# Designing a minibinder for a clan AA aspartic protease

The target was a clan AA aspartic protease from the Cyanobacteriota/Melainabacteria group.

Target sequence: MYLRKTKSITGQFDEAGRVLLPVTLMASDGFELIVEALVNLEFTGALVLPESLARSIGWRCLGARRVQIGNHVELLHHYIGVMSLGGTTQTVVALGSYRNVAEVGHKLLSGRRLTVDFARQSVIVEEVV

Starting binder: KPTPLWSEEANGKAILVVKNEDNTVTVRTFDKKGKYKAKTLPKGSKEAKEEIEKAIKEVYKKD

Structure prediction before any mutation:
Amino acid sequence: MYLRKTKSITGQFDEAGRVLLPVTLMASDGFELIVEALVNLEFTGALVLPESLARSIGWRCLGARRVQIGNHVELLHHYIGVMSLGGTTQTVVALGSYRNVAEVGHKLLSGRRLTVDFARQSVIVEEVV
Amino acid sequence: KPTPLWSEEANGKAILVVKNEDNTVTVRTFDKKGKYKAKTLPKGSKEAKEEIEKAIKEVYKKD
């Protein structure tokens, strides 16, 4: 028997039809902000943030590591910080990016159900307990 | 919750400007010691522009 009660959040489509989810980021001093992050099902990590945003919210830099992006390897900073999705707070490692866009990947979505309904124009993420 | 408008970082310092739901912006600065200062001002006001310009100059200033 599946659990009936799950936490859920509503996502949305961007103008190009990509799926966006609202994620809350917690700055090192407790300040909270919400960003719309693209769902990237090909990304095996948790979170990608613009470099300047990660630094401006005081997330700790763990150094740079090699990351395969498409056909090449880039050296990207990794940041650790606290975030929430659907009211569930967790510590994550984010990749710093030079693009001005946030993304969520496999590690953040694990244990959750993402439902994208193109006919009804709905995006829902539920925590499956 | 506030949403980010833009951010910049340099010289171990950073600035984050967020938009609040009440049509204000908050200018947050992060110094080399990891201390935050924040000031909330009307969006588009002269005071907001001056605070942002001051924060940008401080971020790019070498000590």

Every structure and outcome described here was computed, and none was measured.

## Round 1: Position 9

Engineered into the starting binder, glutamine in place of Glu9 was predicted to loosen binding. Glu9, on the binder's first strand, lay against the target's Ser52 and Arg55 and formed a salt bridge with the arginine. Glutamine, similar in shape but uncharged, kept the packing and lost the bridge, which probably explained the cost. The parent sequence, meaning the best design so far, stayed unchanged.

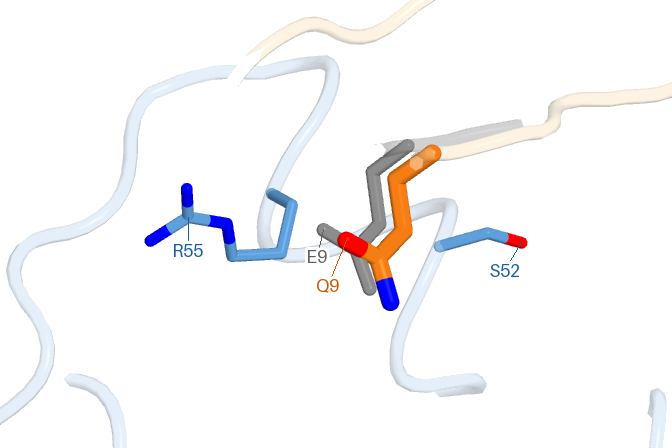
Glutamine in place of Glu9 beside Ser52 and Arg55, with the old side chain gray, the new one orange and target residues blue. These views use one predicted model apiece and draw its polar contacts as dashes; the description keeps to bonds found in a majority of the models.

## Round 2: Positions 9, 15 and 36

In the calculations, histidine in place of Glu9, methionine in place of Ile15 and valine in place of Tyr36 appeared to compromise binding severely. No reliable complex emerged. The swaps removed both the charge facing the target's Arg55 and a ring that had lain against its Asp29, Ser56 and Ile57, whereas Ile15 had only grazed Ser56. Blame could not be apportioned, and all were dropped.

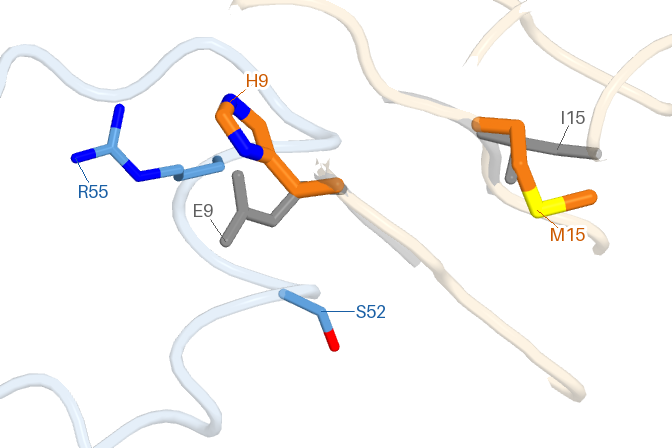
Histidine in place of Glu9 and methionine in place of Ile15, overlaid on the earlier pose near target Ser52 and Arg55.

## Round 3: Positions 4, 14 and 15

The predicted effect of aspartate in place of Pro4, threonine in place of Ala14 and methionine in place of Ile15 was strongly detrimental. Pro4 had rested on the target's Leu33 and Val35, and Ala14, on the second strand, on its Ser56. A charge on a hydrophobic surface or crowding at the alanine might have hurt, but the model gave no dependable placement to inspect. The parent sequence stood.

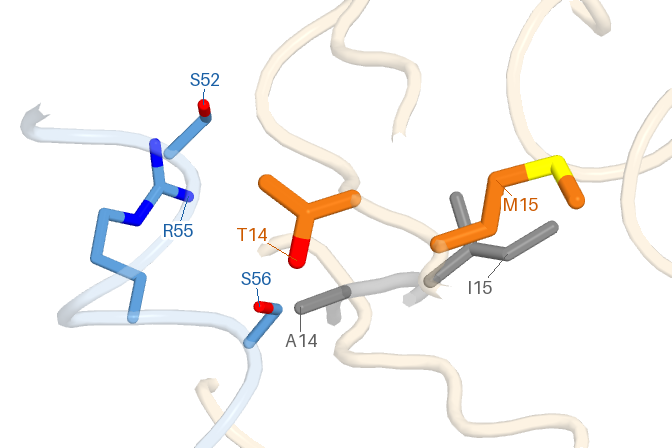
Threonine in place of Ala14 and methionine in place of Ile15, with target Ser52, Arg55 and Ser56.

## Round 4: Position 36

Taken on its own, methionine in place of Tyr36 appeared to disfavor predicted binding heavily, leaving the binder's position uncertain. From the fourth strand, Tyr36 had packed against the target's Asp29, Ser56 and Ile57 and hydrogen-bonded to the backbone of Ser56, Ile57 and Gly58. Methionine is hydrophobic but flexible, and offers neither a flat ring nor a hydroxyl. Either loss could have mattered, and tyrosine stayed.

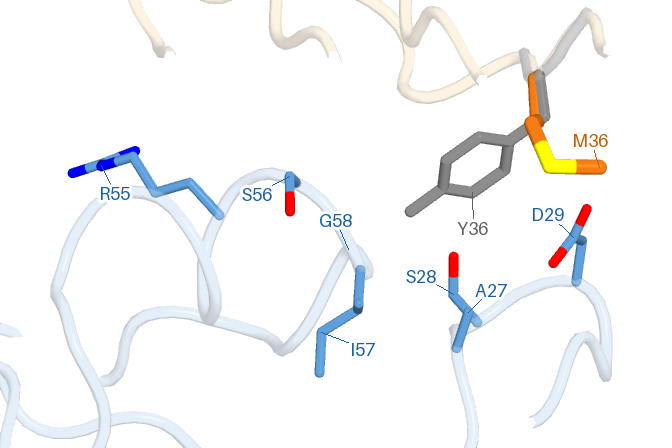
Methionine in place of Tyr36, superposed on the earlier pose near target Asp29, Ser56, Ile57 and Gly58.

## Round 5: Position 36

With serine in place of Tyr36, the binder was expected to lose much of the parent sequence's affinity. Again it could not be placed with confidence. Serine has a hydroxyl, but holds it close to the main chain, probably too far from the target backbone that tyrosine had reached. It also supplies little packing surface. The swap was discarded.

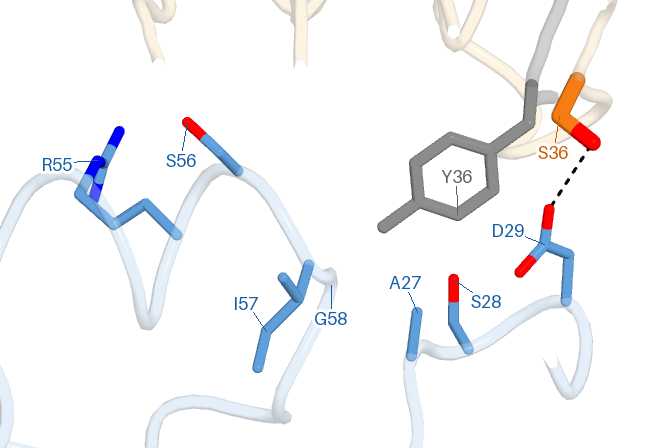
Serine in place of Tyr36, with target Asp29, Ser56, Ile57 and Gly58.

## Round 6: Positions 15, 16 and 36

Engineered into the parent sequence, asparagine in place of both Ile15 and Leu16, with threonine in place of Tyr36, greatly loosened modelled binding. No trustworthy pose resulted. Leu16 had lightly brushed the target's Leu33, Leu53, Ser56 and Ile57, a mostly hydrophobic patch that would be expected to suit asparagine poorly. Losing the tyrosine might have been enough by itself, so the asparagines could not be judged. None of the swaps was kept.

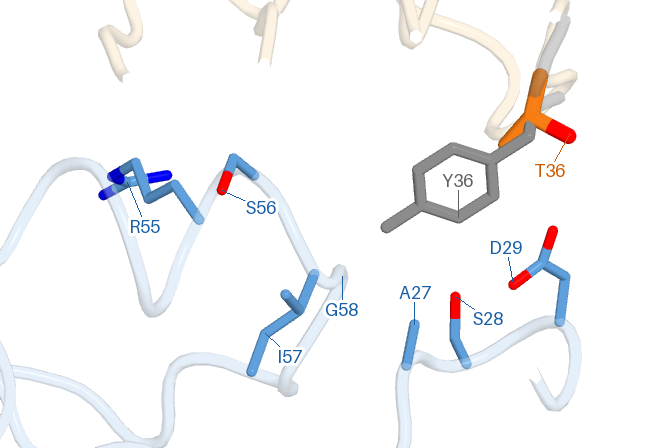
Threonine in place of Tyr36, overlaid on the earlier pose near target Asp29, Ser56 and Ile57.

## Round 7: Position 4

According to the predictions, aspartate in place of Pro4 compromised binding badly, and no convincing complex formed. Proline had offered a nonpolar ring to the target's Leu33 and Val35. A carboxylate there would probably have to shed water without finding a compensating partner. This swap could have accounted for round 3 by itself, although that did not clear the other swaps made there. Proline remained.

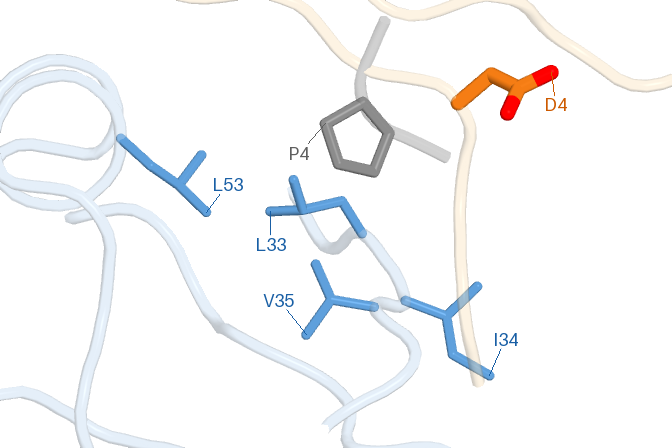
Aspartate in place of Pro4, superposed on the earlier pose beside target Leu33, Ile34, Val35 and Leu53.

## Round 8: Positions 9, 15 and 36

The computed effect on affinity of glutamine in place of Glu9, leucine in place of Ile15 and phenylalanine in place of Tyr36 was beneficial. All three entered the parent sequence.

Gln9 again lacked the salt bridge to the target's Arg55, and Leu15 only skimmed its Ser56. Phe36 lost tyrosine's hydrogen bonds but still packed against the target's Asp29 and Ile57. Set beside rounds 4 and 5, this suggested that the ring mattered more than the hydroxyl. The contacts did not explain the gain, however, and no single swap could be credited.

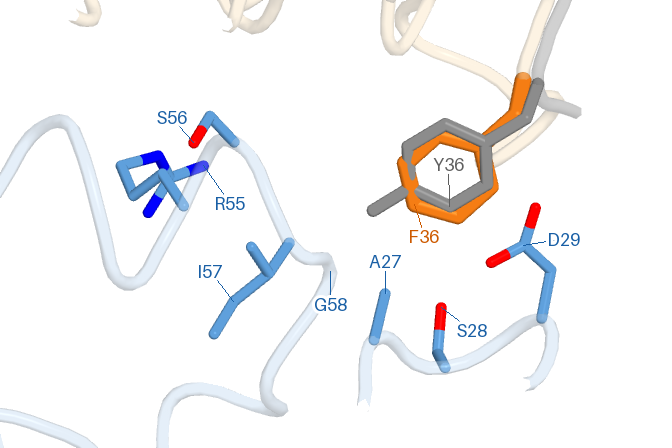
Phenylalanine in place of Tyr36, with target Asp29, Ser56, Ile57 and Gly58.

## Round 9: Positions 4, 7 and 30

Taken together, phenylalanine in place of Pro4, valine in place of Ser7 and arginine in place of Phe30 appeared to disfavor modelled binding strongly. The binder had no credible placement, and the set was rejected. Ser7 had hydrogen-bonded to the target's Ser52 and the backbone of its Leu53, and valine has no side-chain group for such bonds. Arginine put a charge where Phe30 had met the target's Gly58, while position 4 became bulkier. Their separate effects were unresolved.

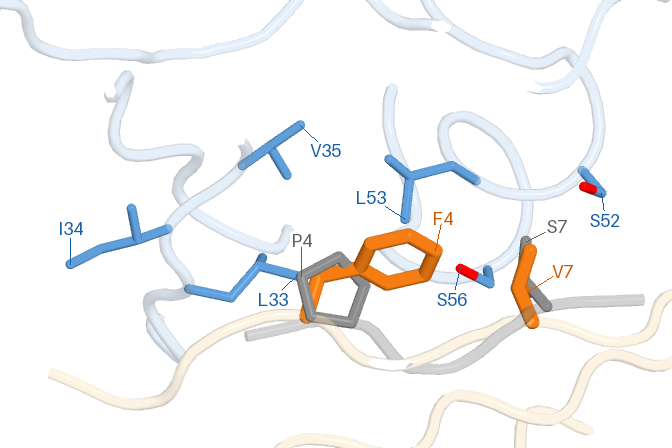
Phenylalanine in place of Pro4 and valine in place of Ser7, with target Leu33, Val35, Ser52 and Leu53.

## Round 10: Position 28

With tyrosine in place of Arg28, the binder was predicted to fall far below the parent sequence in affinity. Arg28, on the third strand, had formed a salt bridge with the target's Asp29 while lying against its Phe31. Tyrosine could in principle pack against a ring but could not replace the charge pairing. That was a likely cause, though the variant gave no reliable structure to check. Arginine was retained.

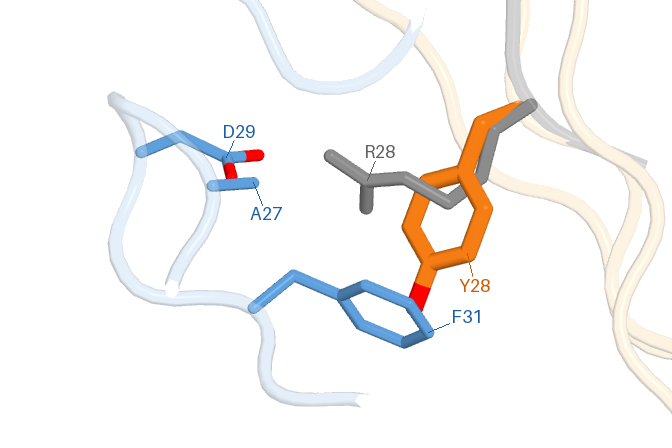
Tyrosine in place of Arg28, overlaid on the earlier pose near target Ala27, Asp29 and Phe31.

## Round 11: Position 30

Engineered into the parent sequence, leucine in place of Phe30 tightened predicted binding, and it was carried forward. Phenylalanine, on the third strand, had packed against the target's Gly58, whereas leucine made only glancing contact with Gly58 and Arg55. Added contact therefore did not explain the gain. Perhaps a smaller side chain that was still nonpolar let the surrounding surfaces settle together more easily.

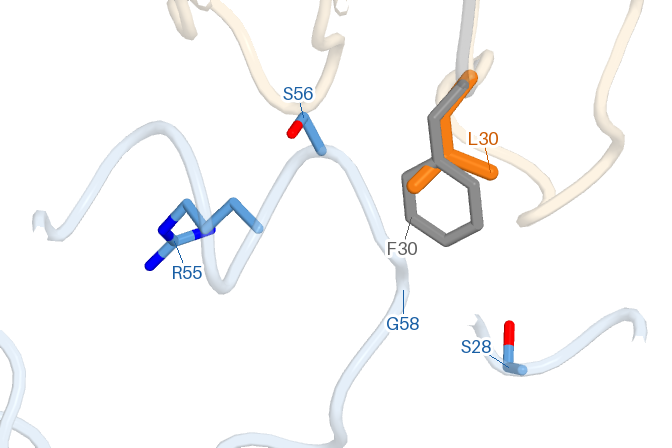
Leucine in place of Phe30, with target Ser28, Arg55, Ser56 and Gly58.

## Round 12: Position 4

In the calculations, phenylalanine in place of Pro4 appeared to boost binding, and it joined the parent sequence. Phe4 kept proline's contacts with the target's Leu33 and Val35, reached Leu53 as well, and formed a backbone hydrogen bond with Ile34. The binder's Leu16 and Val18 also settled against Leu33.

The ring probably covered the hydrophobic patch more fully, and leaving proline freed a backbone NH for bonding. Aspartate had that NH too, so the side chain evidently mattered. The result also pointed suspicion for round 9 toward the other swaps, although the parent sequence had since changed.

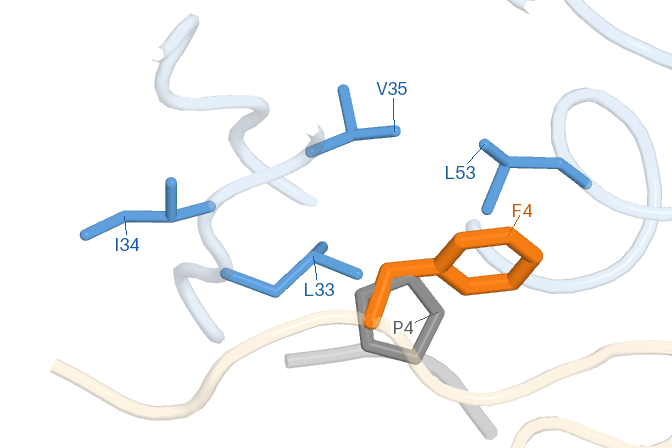
Phenylalanine in place of Pro4, with target Leu33, Ile34, Val35 and Leu53.

## Round 13: Position 15

From isoleucine in place of Leu15, essentially no effect on affinity was expected. This swap restored the starting residue, and both isomers scarcely reached the target's Ser56. The position seemed peripheral, making it an unlikely source of the gain in round 8. Leucine stayed.

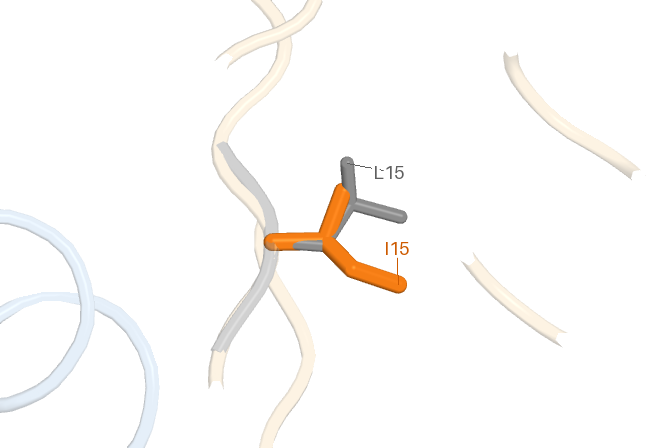
Isoleucine in place of Leu15, with no target residue near enough to be drawn.

## Round 14: Position 30

Taken on its own, lysine in place of Leu30 appeared to disfavor predicted binding sharply. Leucine had sat at the edge of contact with the target's Arg55, Ser56 and Gly58. The variant adopted a different pose, with Lys30 against the target's His106. A positive charge near Arg55 may have made the original arrangement unfavorable, which would also fit the arginine in round 9. Leucine was kept.

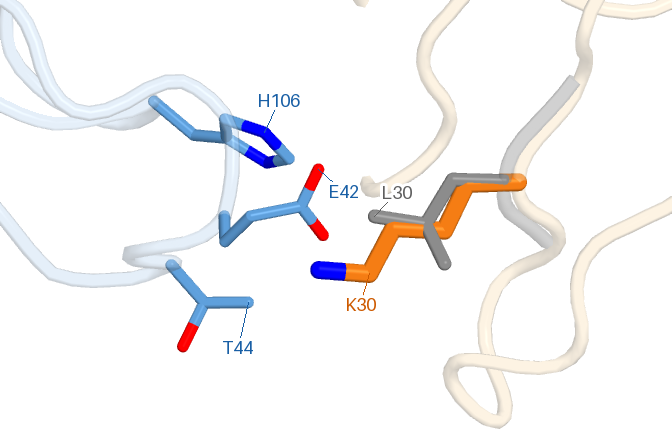
Lysine in place of Leu30, with the old binder overlaid on the new pose near target Glu42, Thr44 and His106.

## Round 15: Position 1

With asparagine in place of Lys1, the binder showed rough parity with the parent sequence in computed affinity. Lysine had lain against the target's Thr24, Glu32 and Ile34, forming a salt bridge with Glu32. Asparagine touched only Ile34. A salt bridge at a chain end, probably mobile and exposed to water, evidently contributed little. With nothing gained, lysine remained.

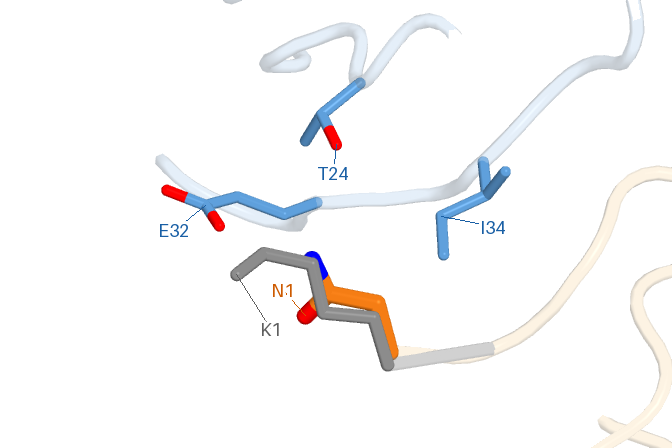
Asparagine in place of Lys1, with target Thr24, Glu32 and Ile34.

## Round 16: Position 16

Engineered into the parent sequence, glutamate in place of Leu16 was predicted to loosen binding greatly. Leucine had packed against the target's Leu33. Glutamate instead contacted Ile34 and hydrogen-bonded to its backbone. That bond apparently could not repay the loss of hydrophobic packing and the cost of bringing a charge to this surface, echoing the aspartate at position 4. The swap was dropped.

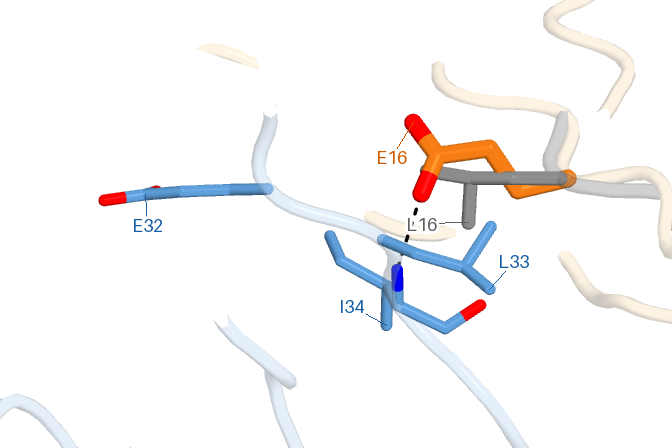
Glutamate in place of Leu16, with the old binder overlaid on the new pose near target Glu32, Leu33 and Ile34.

## Round 17: Positions 1, 3 and 9

According to the predictions, leucine in place of Lys1, phenylalanine in place of Thr3 and methionine in place of Gln9 were jointly about neutral. Leu1 kept lysine's packing partners without the salt bridge. Phe3 rested on the target's Ile34, which threonine had only grazed, and Met9 added the target's Glu51 to its contacts with Ser52 and Arg55. The extra nonpolar contact brought no net benefit, though opposing effects might have cancelled. The parent sequence stood.

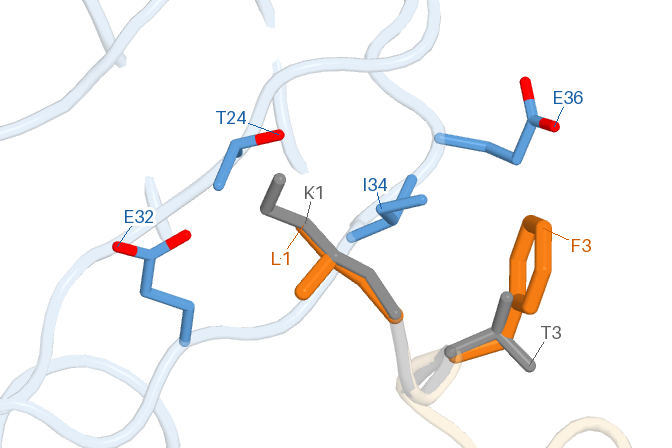
Leucine in place of Lys1 and phenylalanine in place of Thr3, with target Thr24, Glu32, Ile34 and Glu36.

## Round 18: Position 3

The expected effect on affinity of valine in place of Thr3 was negligible. Valine has nearly the shape of threonine, with a methyl where the hydroxyl was, and both made only faint contact with the target's Ile34. Polarity seemed to matter little at this first-strand position, and threonine stayed.

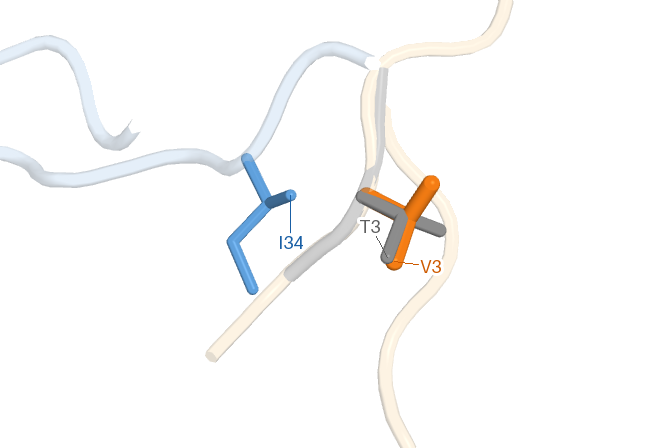
Valine in place of Thr3, beside target Ile34.

## Round 19: Position 36

Taken on its own, tyrosine in place of Phe36 appeared binding-neutral in the model, so phenylalanine remained. Phenylalanine had packed against the target's Asp29 and Ile57. Tyrosine kept the Asp29 contact and hydrogen-bonded to the target's Ser28 and the backbone of Ile57 and Gly58. Those bonds may merely have replaced bonds to water, leaving the ring as the important feature. With both reversions about neutral and Gln9 unfavorable alone, the gain in round 8 remained unexplained.

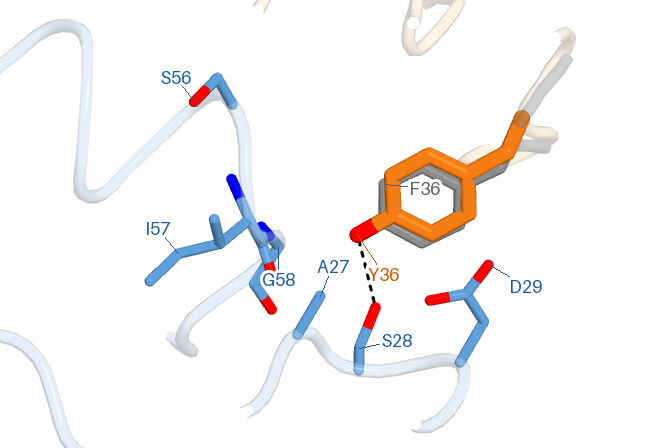
Tyrosine in place of Phe36, with target Ser28, Asp29, Ile57 and Gly58.

## The best design and its lessons

The best design came from round 12 and carried Phe4, Gln9, Leu15, Leu30 and Phe36. It was predicted to bind far better than the starting binder, with a confidently modelled interface.

Final binder: KPTFLWSEQANGKALLVVKNEDNTVTVRTLDKKGKFKAKTLPKGSKEAKEEIEKAIKEVYKKD

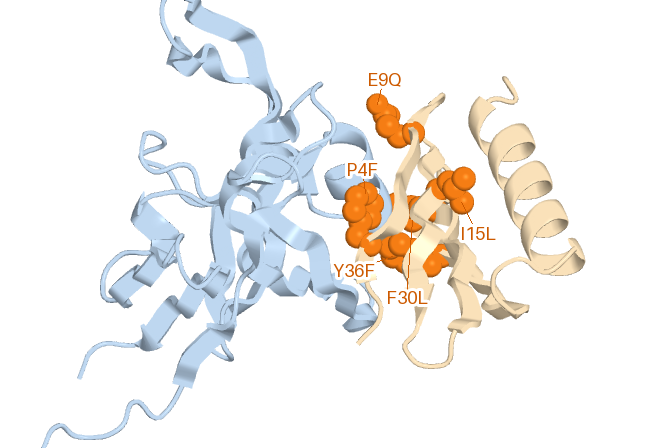
The whole final complex, with the target pale blue, the binder pale orange and side chains that differ from the start as orange spheres.

The predictions favored hydrophobic cover for the target's Leu33, Val35 and Leu53, supplied by the binder's Phe4, with Leu16 and Val18 joining on Leu33. Backbone hydrogen bonds from the binder's Pro2 and Phe4 to the target's Ile34 secured this region. Around the target's Asp29, they favored arginine at binder position 28 for the salt bridge and an aromatic ring, phenylalanine or tyrosine, at 36. At 30, nonpolar leucine did better than phenylalanine.

The binder's Ser7 and Ala14 contacted the target's helix throughout the successive parent sequences, but neither was tested alone. Binder positions 1, 3 and 15 tolerated the single swaps tried, while the preference at 9 seemed to depend on context.

Above all, the predictions favored avoiding acidic side chains at binder positions 4 and 16, a positive charge at 30, the loss of Arg28, and a nonaromatic residue at 36.